# Mutations in an antibody Fv against a Vibrio thiol:disulfide interchange protein

A cysteine, the first in a Cys-Gly-Tyr-Cys motif, marks the site addressed here on a thiol:disulfide interchange protein from Vibrio. The binder is an antibody Fv with a heavy chain (HC) and a light chain (LC). Nothing is measured in the laboratory: every structure and every outcome comes from computational prediction.

Target sequence: AQDSMIEFKAPNEKYAITVFTDITCGYCVRLHSQIKEYNDLGITVRYLAYPRQGPQGQVADQMAAIWCSNDPKAAMHDAKVNRKTITADKDIAQCQKTIAQHYMLGHELGISGTPAIFLPNGEMVGGYLPAPQLLQRLQATQ

Starting Fv: VH: EVQLVQSGAEVKKPGASVKVSCKASGYTFTNFNIYWVRQAPGQGLEWIGEIIPFDGITNFNEKFKSRATLTVDTSTSTAYLELSSLRSEDTAVYYCARDDQFDYWGQGTLVTVSS VL: DIQMTQSPSSLSASVGDRVTITCKASQNDNLVLAWFQQKPGKAPKGLIYSNSVLESGVPSRFSGSGSGTDFTLTISSLQPEDFATYYCQQDFGYPYTFGQGTKVEIK

This is the structural model for those sequences.
């Protein structure tokens, strides 16, 4: 699963979190718009797809195009922050399978919404949490 | 200054439709979701659904899905709720709100359904 | 659908009192709660999101806590402007659902 994630790595990484995300979710967009703040505090962010409308459909296909771009990090940023429709650079069929697999994993883990943040110890933090508050939560689990 | 300004009160008969507008200003309209909520007299709040203005994708409370239509006009920065097949129990104040935080709300539109 | 049940449905309090309002979810889905204040004839106003994060401009006497199925809004020292109806809302899973409200009145 890790090699199918889109990673925004902190330069001085202290922690890594996994975030199930939907590009149309307002809190998901807010989290992403502050990715630098997370990274500056040593928090690496890894995205898995969780299109809230389901593993197939318009949002799922938009996310598949992001995963099937030559630069998924830039495509993710463009989709969330610049509100652009992404055109896939590769055969989208494989990435549609990847999005569905991420969705089914999230569903199996009991996710009912986005963003769903998983801490290194496996604990889930539902919803958006500003970077300083998330850091405090991460520090408390050590 | 962020503002959401809604259309005026409506009086409707059972079986009719109503269309409530919500005009946004003070921000980039397509960057934020619009949520619709209603409040019957003396009652609590009930989420109707949301629309993503950028691409028109909607999500509904299943209770309303068959009768509610959410649309936007990005050229006028206006969101619309249309509710059809009105019943007396649809009498409520209808609100639009911006974003998942509901950080800005419209002033509300009273829709009264009576014969 | 996840039902949110607030307690109490109403309370009477004096200026300076500590007020606690609870909100209980029908399921433990790792929910995320927001809290809203509504005065008569006005639209609701956001107070807290993500269980405990204050909205901009909200006084520090308001705080939110809780996890799982049990969530709490606390007003540490009630002020005259705080007499209102308070709603919780889970805004994590569809459909978003509100508690029935708690009316805070002058004693």
């Amino acid at each position: 699963a890790q090699d199918s994630m889109i990673e925004f790595k902190a330069p001085n990484e202290k922690y890594a979190i996994t975030v199930f995300t939907d590009i149309t979710c307002g809190y998901c967009v807010r989290l992403h718009s502050q990715i630098k703040e997370y990274n500056d505090l040593g928090i690496t962010v890894r995205y898995l797809a969780y299109p809230r409308q389901g593993p197939q459909g318009q949002v799922a296909d938009q996310m598949a195009a992001i995963w099937c771009s030559n630069d998924p990090k830039a495509a993710m940023h463009d989709a969330k922050v610049n509100r652009k429709t992404i055109t896939a650079d590769k055969d989208i069929a494989q990435c549609q399978k990847t999005i569905a697999q991420h969705y089914m994993l999230g569903h199996e883990l009991g996710i009912s919404g986005t963003p769903a943040i998983f801490l290194p110890n496996g604990e889930m933090v539902g919803g958006y949490l500003p970077a300083p508050q998330l850091l405090q939560r991460l520090q408390a689990t050590q | 200054e962020v503002q959401l300004v809604q259309s005026g009160a409506e009086v409707k008969k059972p079986g009719a439709s109503v269309k409530v507008s919500c005009k946004a200003s003070g921000y980039t309209f397509t960057n934020f979701n619009i949520y619709w909520v209603r409040q019957a007299p003396g009652q609590g709040l009930e989420w109707i659904g949301e629309i993503i203005p950028f691409d028109g994708i909607t999500n509904f409370n299943e209770k309303f899905k068959s009768r509610a239509t959410l649309t936007v006009d990005t050229s006028t920065s206006t969101a619309y709720l249309e509710l059809s097949s009105l019943r007396s129990e649809d009498t409520a104040v209808y609100y639009c709100a911006r974003d998942d935080q509901f950080d800005y709300w419209g002033q509300g539109t009273l829709v009264t359904v009576s014969s | 659908d996840i039902q949110m049940t607030q307690s109490p449905s109403s309370l009477s309090a004096s200026v300076g009192d500590r007020v606690t309002i609870t909100c209980k979810a029908s399921q433990n889905d790792n929910l995320v709660l927001a809290w809203f204040q509504q005065k008569p004839g006005k639209a609701p106003k956001g107070l807290i999101y993500s269980n405990s994060v204050l909205e901009s401009g909200v006084p520090s006497r308001f705080s939110g806590s809780g996890s799982g199925t049990d969530f709490t809004l606390t007003i540490s020292s009630l002020q005259p402007e705080d007499f209102a109806t308070y709603y919780c809302q889970q805004d994590f899973g569809y459909p978003y659902t509100f508690g029935q409200g708690t009316k805070v009145e002058i004693k």

Numbering runs sequentially along each chain, and residues without an HC or LC prefix belong to the target. In the starting model, the HC meets Thr24, Gly26, Tyr27 and Arg30 around the motif, as well as Gln53, Gln58, Val59, Arg83 and Lys84. The LC covers Ser112 to Thr114 and much of Met124 to Pro130. Both chains reach Arg52. Each variant is compared with its parent, the best design up to that point.

## HC Phe54 to Tyr

The variant with HC Phe54 to Tyr, in CDR-H2, is predicted to bind about as well as the parent. The original ring rests against Arg83 and Lys84, and tyrosine keeps this arrangement while extending to Thr85. The backbone of LC Asp29 also gains a hydrogen bond to Ser112. Either ring can lie along the aliphatic stems of the basic side chains, so the hydroxyl appears to add little. The mutation is not retained.

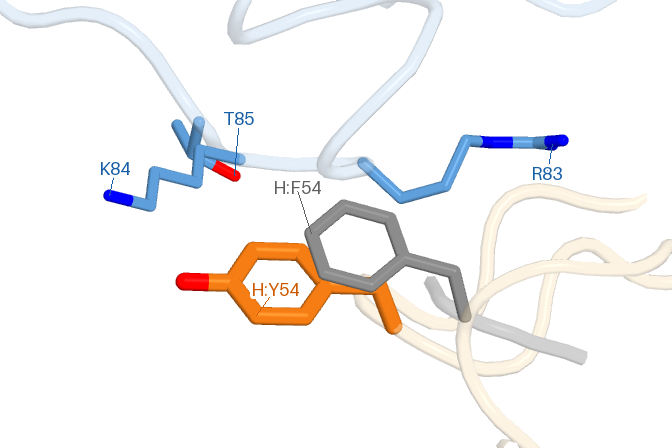
HC Phe54 to Tyr beside Arg83, Lys84 and Thr85, with the old side chain in gray, the new one in orange and target residues in blue. Each close-up shows one of several predicted models, with close polar atoms joined by dashes; the text goes by what most predictions agree on, which may be fewer bonds.

## HC Gln101 to Glu, LC Val32 to Thr and LC Phe92 to Ser

Grafting HC Gln101 to Glu, LC Val32 to Thr and LC Phe92 to Ser onto the parent greatly loosens its predicted grip. In CDR-H3, glutamate forms a salt bridge with Arg30, replacing a hydrogen bond to that residue and packing against it and Tyr27. In CDR-L1, the contact of LC residue 32 shifts from Gly126 to Gly127.

In CDR-L3, LC Phe92 spans Ser112, Gly113, Thr114, Gly126 and Gly127, whereas serine only lies against Gly113 and makes a backbone hydrogen bond with Thr114. LC Tyr96 gains a hydrogen bond to Arg52. The lost aromatic surface is a plausible cause, although this variant cannot separate the mutations. The parent stands.

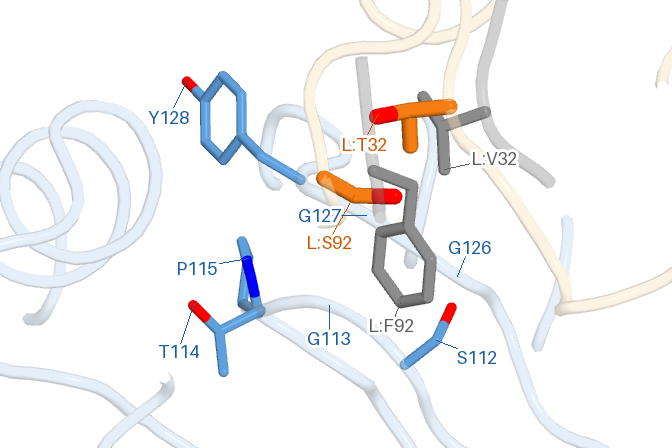
LC Phe92 to Ser and LC Val32 to Thr, with Ser112 to Pro115 and Gly126 to Tyr128.

## LC Phe92 to Ser

With only LC Phe92 to Ser applied, predicted binding is sharply reduced. Serine merely grazes Arg52 and Ser112 to Thr114, and no longer reaches Gly126 or Gly127. New contacts from LC Asp29 to Ser112 and from LC Tyr96 to Arg52 do not compensate.

Glycines leave the backbone exposed, offering a surface that a flat ring can cover and a small polar group probably cannot. This mutation alone could account for the preceding result, and it is discarded.

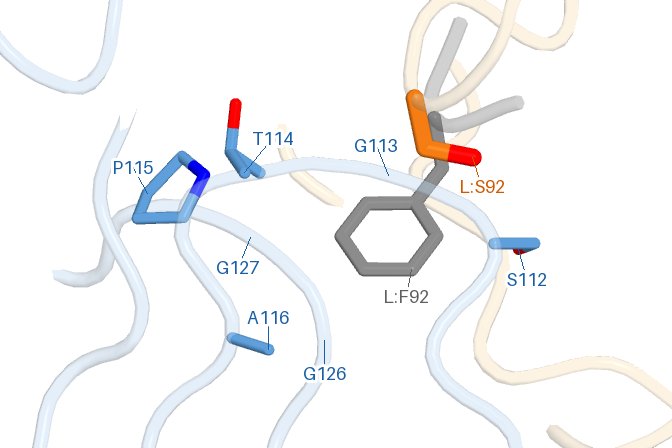
LC Phe92 to Ser, with Ser112 to Ala116, Gly126 and Gly127.

## HC Asn59 to Asp, LC Asp29 to Thr and LC Phe92 to Pro

Combining HC Asn59 to Asp, LC Asp29 to Thr and LC Phe92 to Pro seems to diminish predicted affinity. HC residue 59, in CDR-H2, still touches Gln53 but loses its hydrogen bond, while LC residue 29, in CDR-L1, remains peripheral. Proline keeps much of the phenylalanine footprint, though not Ser112. LC Asn30 and LC Val32 gain backbone hydrogen bonds with Gly126, and LC Val53 reaches Gln133.

The loss is smaller than with serine, perhaps because a nonpolar ring still covers the glycines, but no single mutation can be blamed. None is kept.

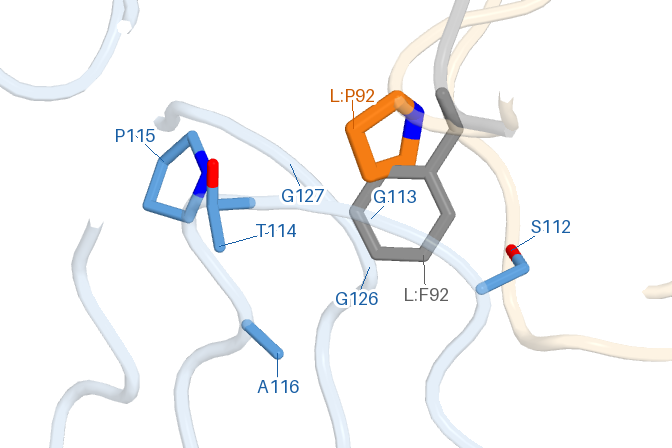
LC Phe92 to Pro, with Ser112 to Ala116, Gly126 and Gly127.

## HC Glu50 to Leu

The predicted outcome of HC Glu50 to Leu, in CDR-H2, is a large loss of binding. Glutamate forms a salt bridge with Arg52, whereas leucine makes no lasting contact with the target. HC Asp100 pairs with Arg52 instead, without rescuing the variant. This suggests that the arginine needs its countercharge in a particular place, and HC Glu50 stays.

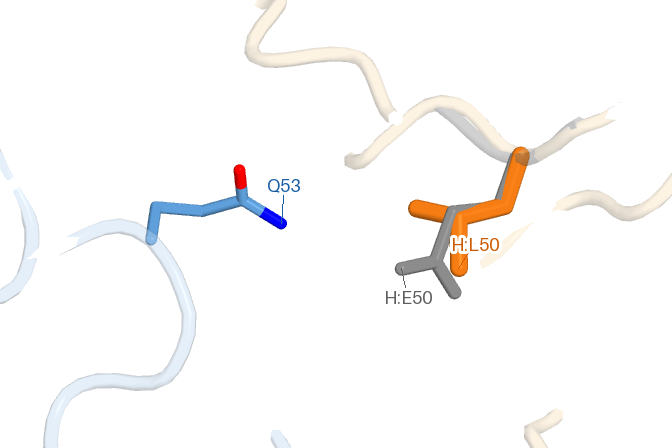
HC Glu50 to Leu near Gln53, with the old binder superimposed on the new pose.

## LC Leu31 to Ile

The binder is changed by LC Leu31 to Ile in CDR-L1, and predicted binding is enhanced. Neither side chain makes a persistent target contact. The neighboring LC Asn30, however, now packs against Ser112 and hydrogen-bonds to both its side chain and its backbone. Beta-branched isoleucine may favor a loop conformation that presents the asparagine better. This variant becomes the parent.

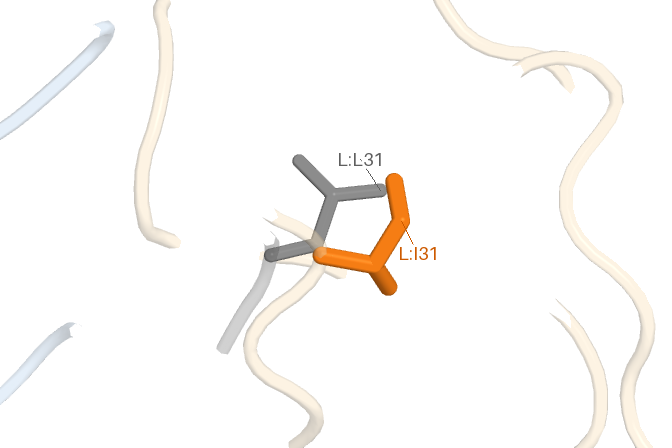
LC Leu31 to Ile, with no target residue close enough to be drawn.

## HC Asp55 to Leu

The variant with HC Asp55 to Leu, in CDR-H2, is predicted to bind better than the parent. Aspartate hydrogen-bonds to Gln62, whereas leucine packs against Gln58 and hydrogen-bonds to it through the binder's backbone. Meanwhile, HC Phe54 loses contact with Lys84 and HC Ile57 with Val59.

A nonpolar side chain may be cheaper to shield from water beside this uncharged stretch, but the contacts are a mixed exchange and do not fully explain the gain. The mutation is carried forward.

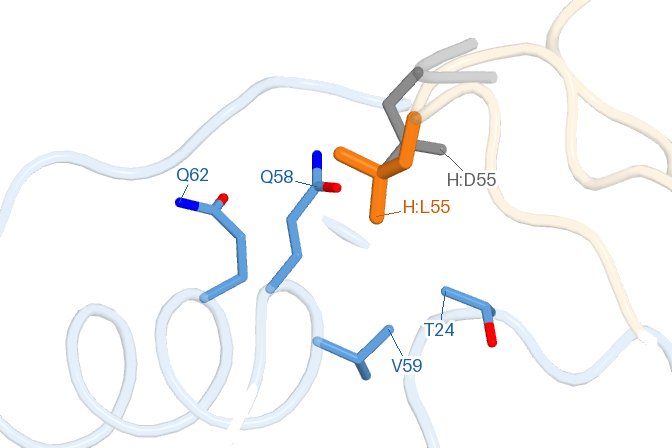
HC Asp55 to Leu, with Thr24, Gln58, Val59 and Gln62.

## HC Asp100 to Pro

Introducing HC Asp100 to Pro into CDR-H3 leaves the modelled grip essentially unchanged. In this parent, aspartate hydrogen-bonds to Arg30 through its backbone, and proline trades that bond for packing against Tyr27. HC Leu55 also loses its packing on Gln58. The carboxylate appears dispensable, but the parent is kept.

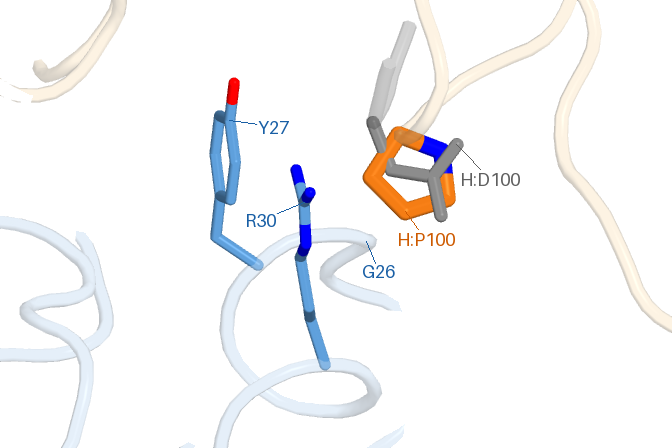
HC Asp100 to Pro, with Gly26, Tyr27 and Arg30.

## HC Ile52 to Ser, HC Asp100 to Asn and LC Gly93 to Gln

With HC Ile52 to Ser, HC Asp100 to Asn and LC Gly93 to Gln applied, predicted binding is maintained. Serine in CDR-H2 gives up close packing on Thr24, and asparagine loses the backbone hydrogen bond to Arg30. Glutamine in CDR-L3 settles against Ser112, which glycine only brushes.

Elsewhere, HC Thr30 gains a backbone hydrogen bond to Arg83, and HC Phe54 reaches Lys84 and Thr85. Packing is lost between HC Asn31 and Arg83, HC Leu55 and Gln58, and LC Tyr49 and Tyr27. Gains and losses may cancel, and the set is not adopted.

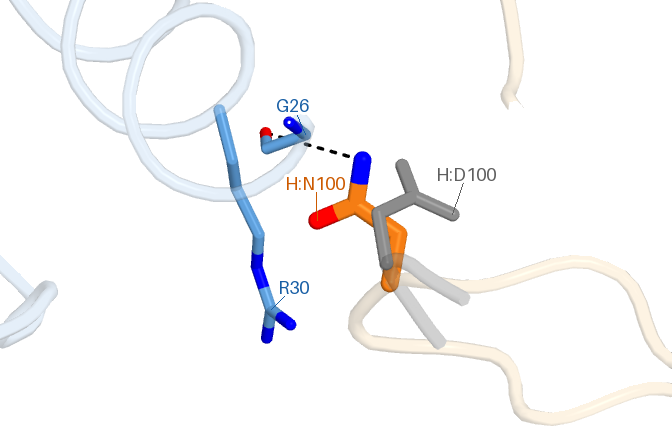
HC Asp100 to Asn, with Gly26 and Arg30.

## LC Phe92 to Trp

LC Phe92 to Trp seems to lower predicted affinity. Phenylalanine in this parent covers Ser112 to Ala116, Gly126 and Gly127. Tryptophan adds a hydrogen bond to Ser112 and reaches Met124, but leaves Gly127. The packing of HC Leu55 on Gln58 and the bond from HC Asp100 to Arg30 also disappear.

The larger ring may shift how the Fv sits. Together with the serine result, this suggests that the surface is selective for size. Phenylalanine stays.

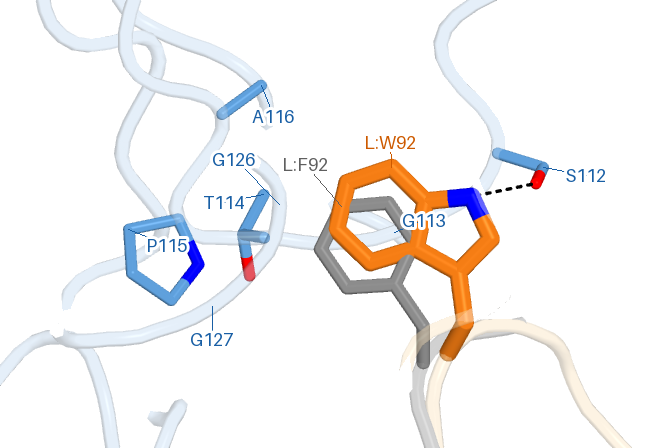
LC Phe92 to Trp, with Ser112 to Ala116, Gly126 and Gly127.

## HC Phe54 to Tyr, LC Asp91 to His and LC Tyr94 to Phe

The computed outcome of HC Phe54 to Tyr, LC Asp91 to His and LC Tyr94 to Phe is a gain in binding. HC Tyr54 contacts Lys84 as well as Arg83. In CDR-L3, histidine packs against Tyr27, which aspartate scarcely reaches. LC Phe94 lies against Arg52 without the former hydroxyl's hydrogen bond, and LC Tyr96 now supplies one. HC Ile57 regains Val59, while HC Leu55 no longer packs on Gln58.

Ring contacts suit both a tyrosine and the flat guanidinium of an arginine. HC Phe54 to Tyr is neutral alone in the starting Fv, which hints at the LC mutations, but the parent differs and credit cannot be assigned. All three enter the new parent.

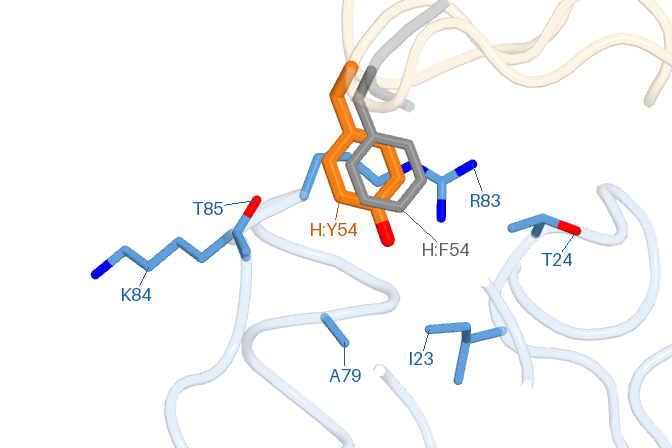
HC Phe54 to Tyr, with Ile23, Thr24, Ala79 and Arg83 to Thr85.

## LC Glu55 to Asp

The binder is changed by LC Glu55 to Asp in CDR-L2, with no net effect predicted. Glutamate only skims Tyr27 and Arg30, and the shorter aspartate falls out of reach, while LC Tyr49 gains contact with Arg30. This acid probably contributes little, and the parent is unchanged.

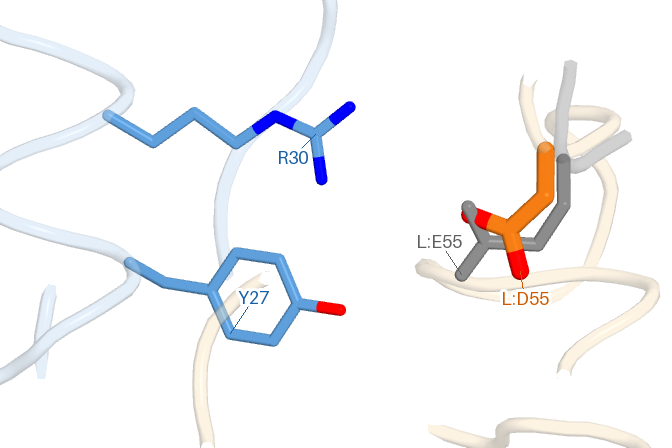
LC Glu55 to Asp, with Tyr27 and Arg30.

## LC Asn30 to His

The variant with LC Asn30 to His, in CDR-L1, is expected to bind about equally well. Histidine still packs on Met124 but lacks the hydrogen bonds to Ser112, and LC Asp29 loses its own bond there. LC Phe92 exchanges Pro115 for Met124, LC Val32 reaches Gly127, and LC Tyr49 touches Arg30.

Packing may offset the lost bonds. The result also cautions against explaining the LC Ile31 gain by those bonds alone. Asparagine is kept.

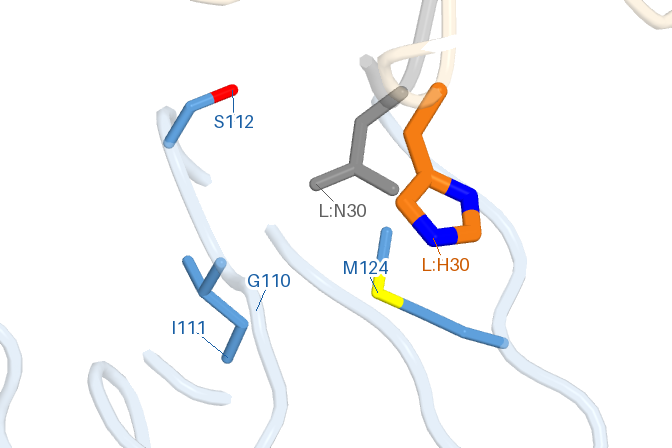
LC Asn30 to His, with Gly110, Ile111, Ser112 and Met124.

## HC Asp100 to Pro in the updated parent

Placing HC Asp100 to Pro on the updated parent leaves its predicted grip about the same. Proline keeps the Gly26 contact, adds packing against Tyr27, and forms a backbone hydrogen bond to Tyr27 in place of Arg30. As before, CDR-H3 appears able to meet this helix without the carboxylate. The mutation is not adopted.

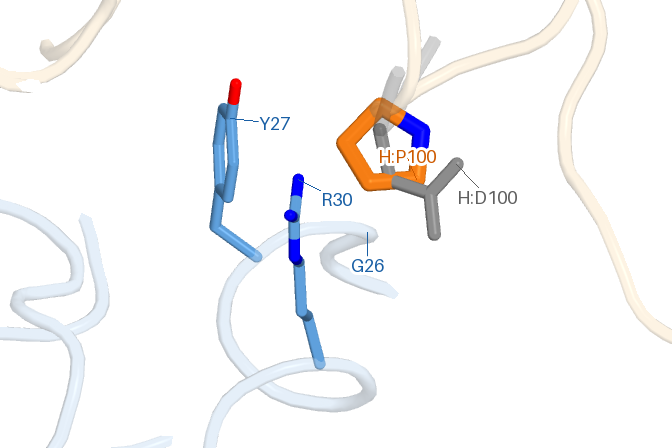
HC Asp100 to Pro in the updated parent, with Gly26, Tyr27 and Arg30.

## The resulting Fv

The best design carries HC Phe54 to Tyr, HC Asp55 to Leu, LC Leu31 to Ile, LC Asp91 to His and LC Tyr94 to Phe. It is predicted to bind far better than the starting Fv, with a confidently modelled interface.

Final Fv: VH: EVQLVQSGAEVKKPGASVKVSCKASGYTFTNFNIYWVRQAPGQGLEWIGEIIPYLGITNFNEKFKSRATLTVDTSTSTAYLELSSLRSEDTAVYYCARDDQFDYWGQGTLVTVSS VL: DIQMTQSPSSLSASVGDRVTITCKASQNDNIVLAWFQQKPGKAPKGLIYSNSVLESGVPSRFSGSGSGTDFTLTISSLQPEDFATYYCQQHFGFPYTFGQGTKVEIK

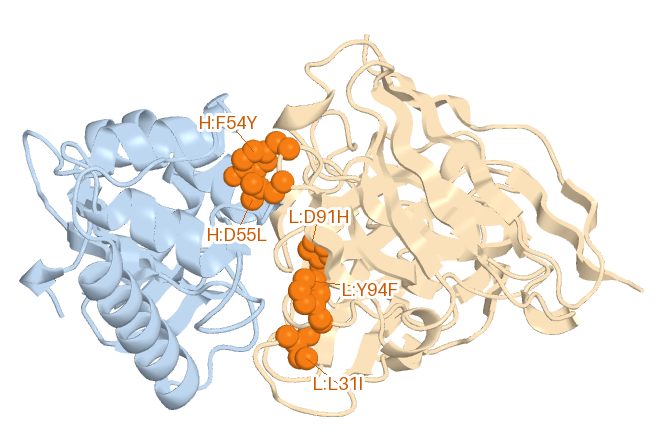
The whole final complex, with the target in pale blue, the binder in pale orange and side chains that differ from the start as orange spheres.

## What the predictions favor

Two positions most clearly carry the predicted interface. HC residue 50 favors an acid paired with Arg52, and LC residue 92 favors phenylalanine across Ser112 to Ala116 and Gly126.

Around these anchors, the predictions favor beta-branched isoleucine at LC residue 31 and nonpolar leucine at HC residue 55, although both may act indirectly. Rings at LC residues 91 and 94, facing Tyr27 and Arg52, are favored as a set with HC Tyr54 against Arg83 and Lys84. HC residue 100 and LC residues 30 and 55 tolerate the substitutions tried.

The changes to avoid are replacing HC Glu50 with a nonpolar residue and making LC Phe92 either small and polar or bulkier. In these models, new hydrogen bonds and salt bridges do not make up for disturbing either anchor.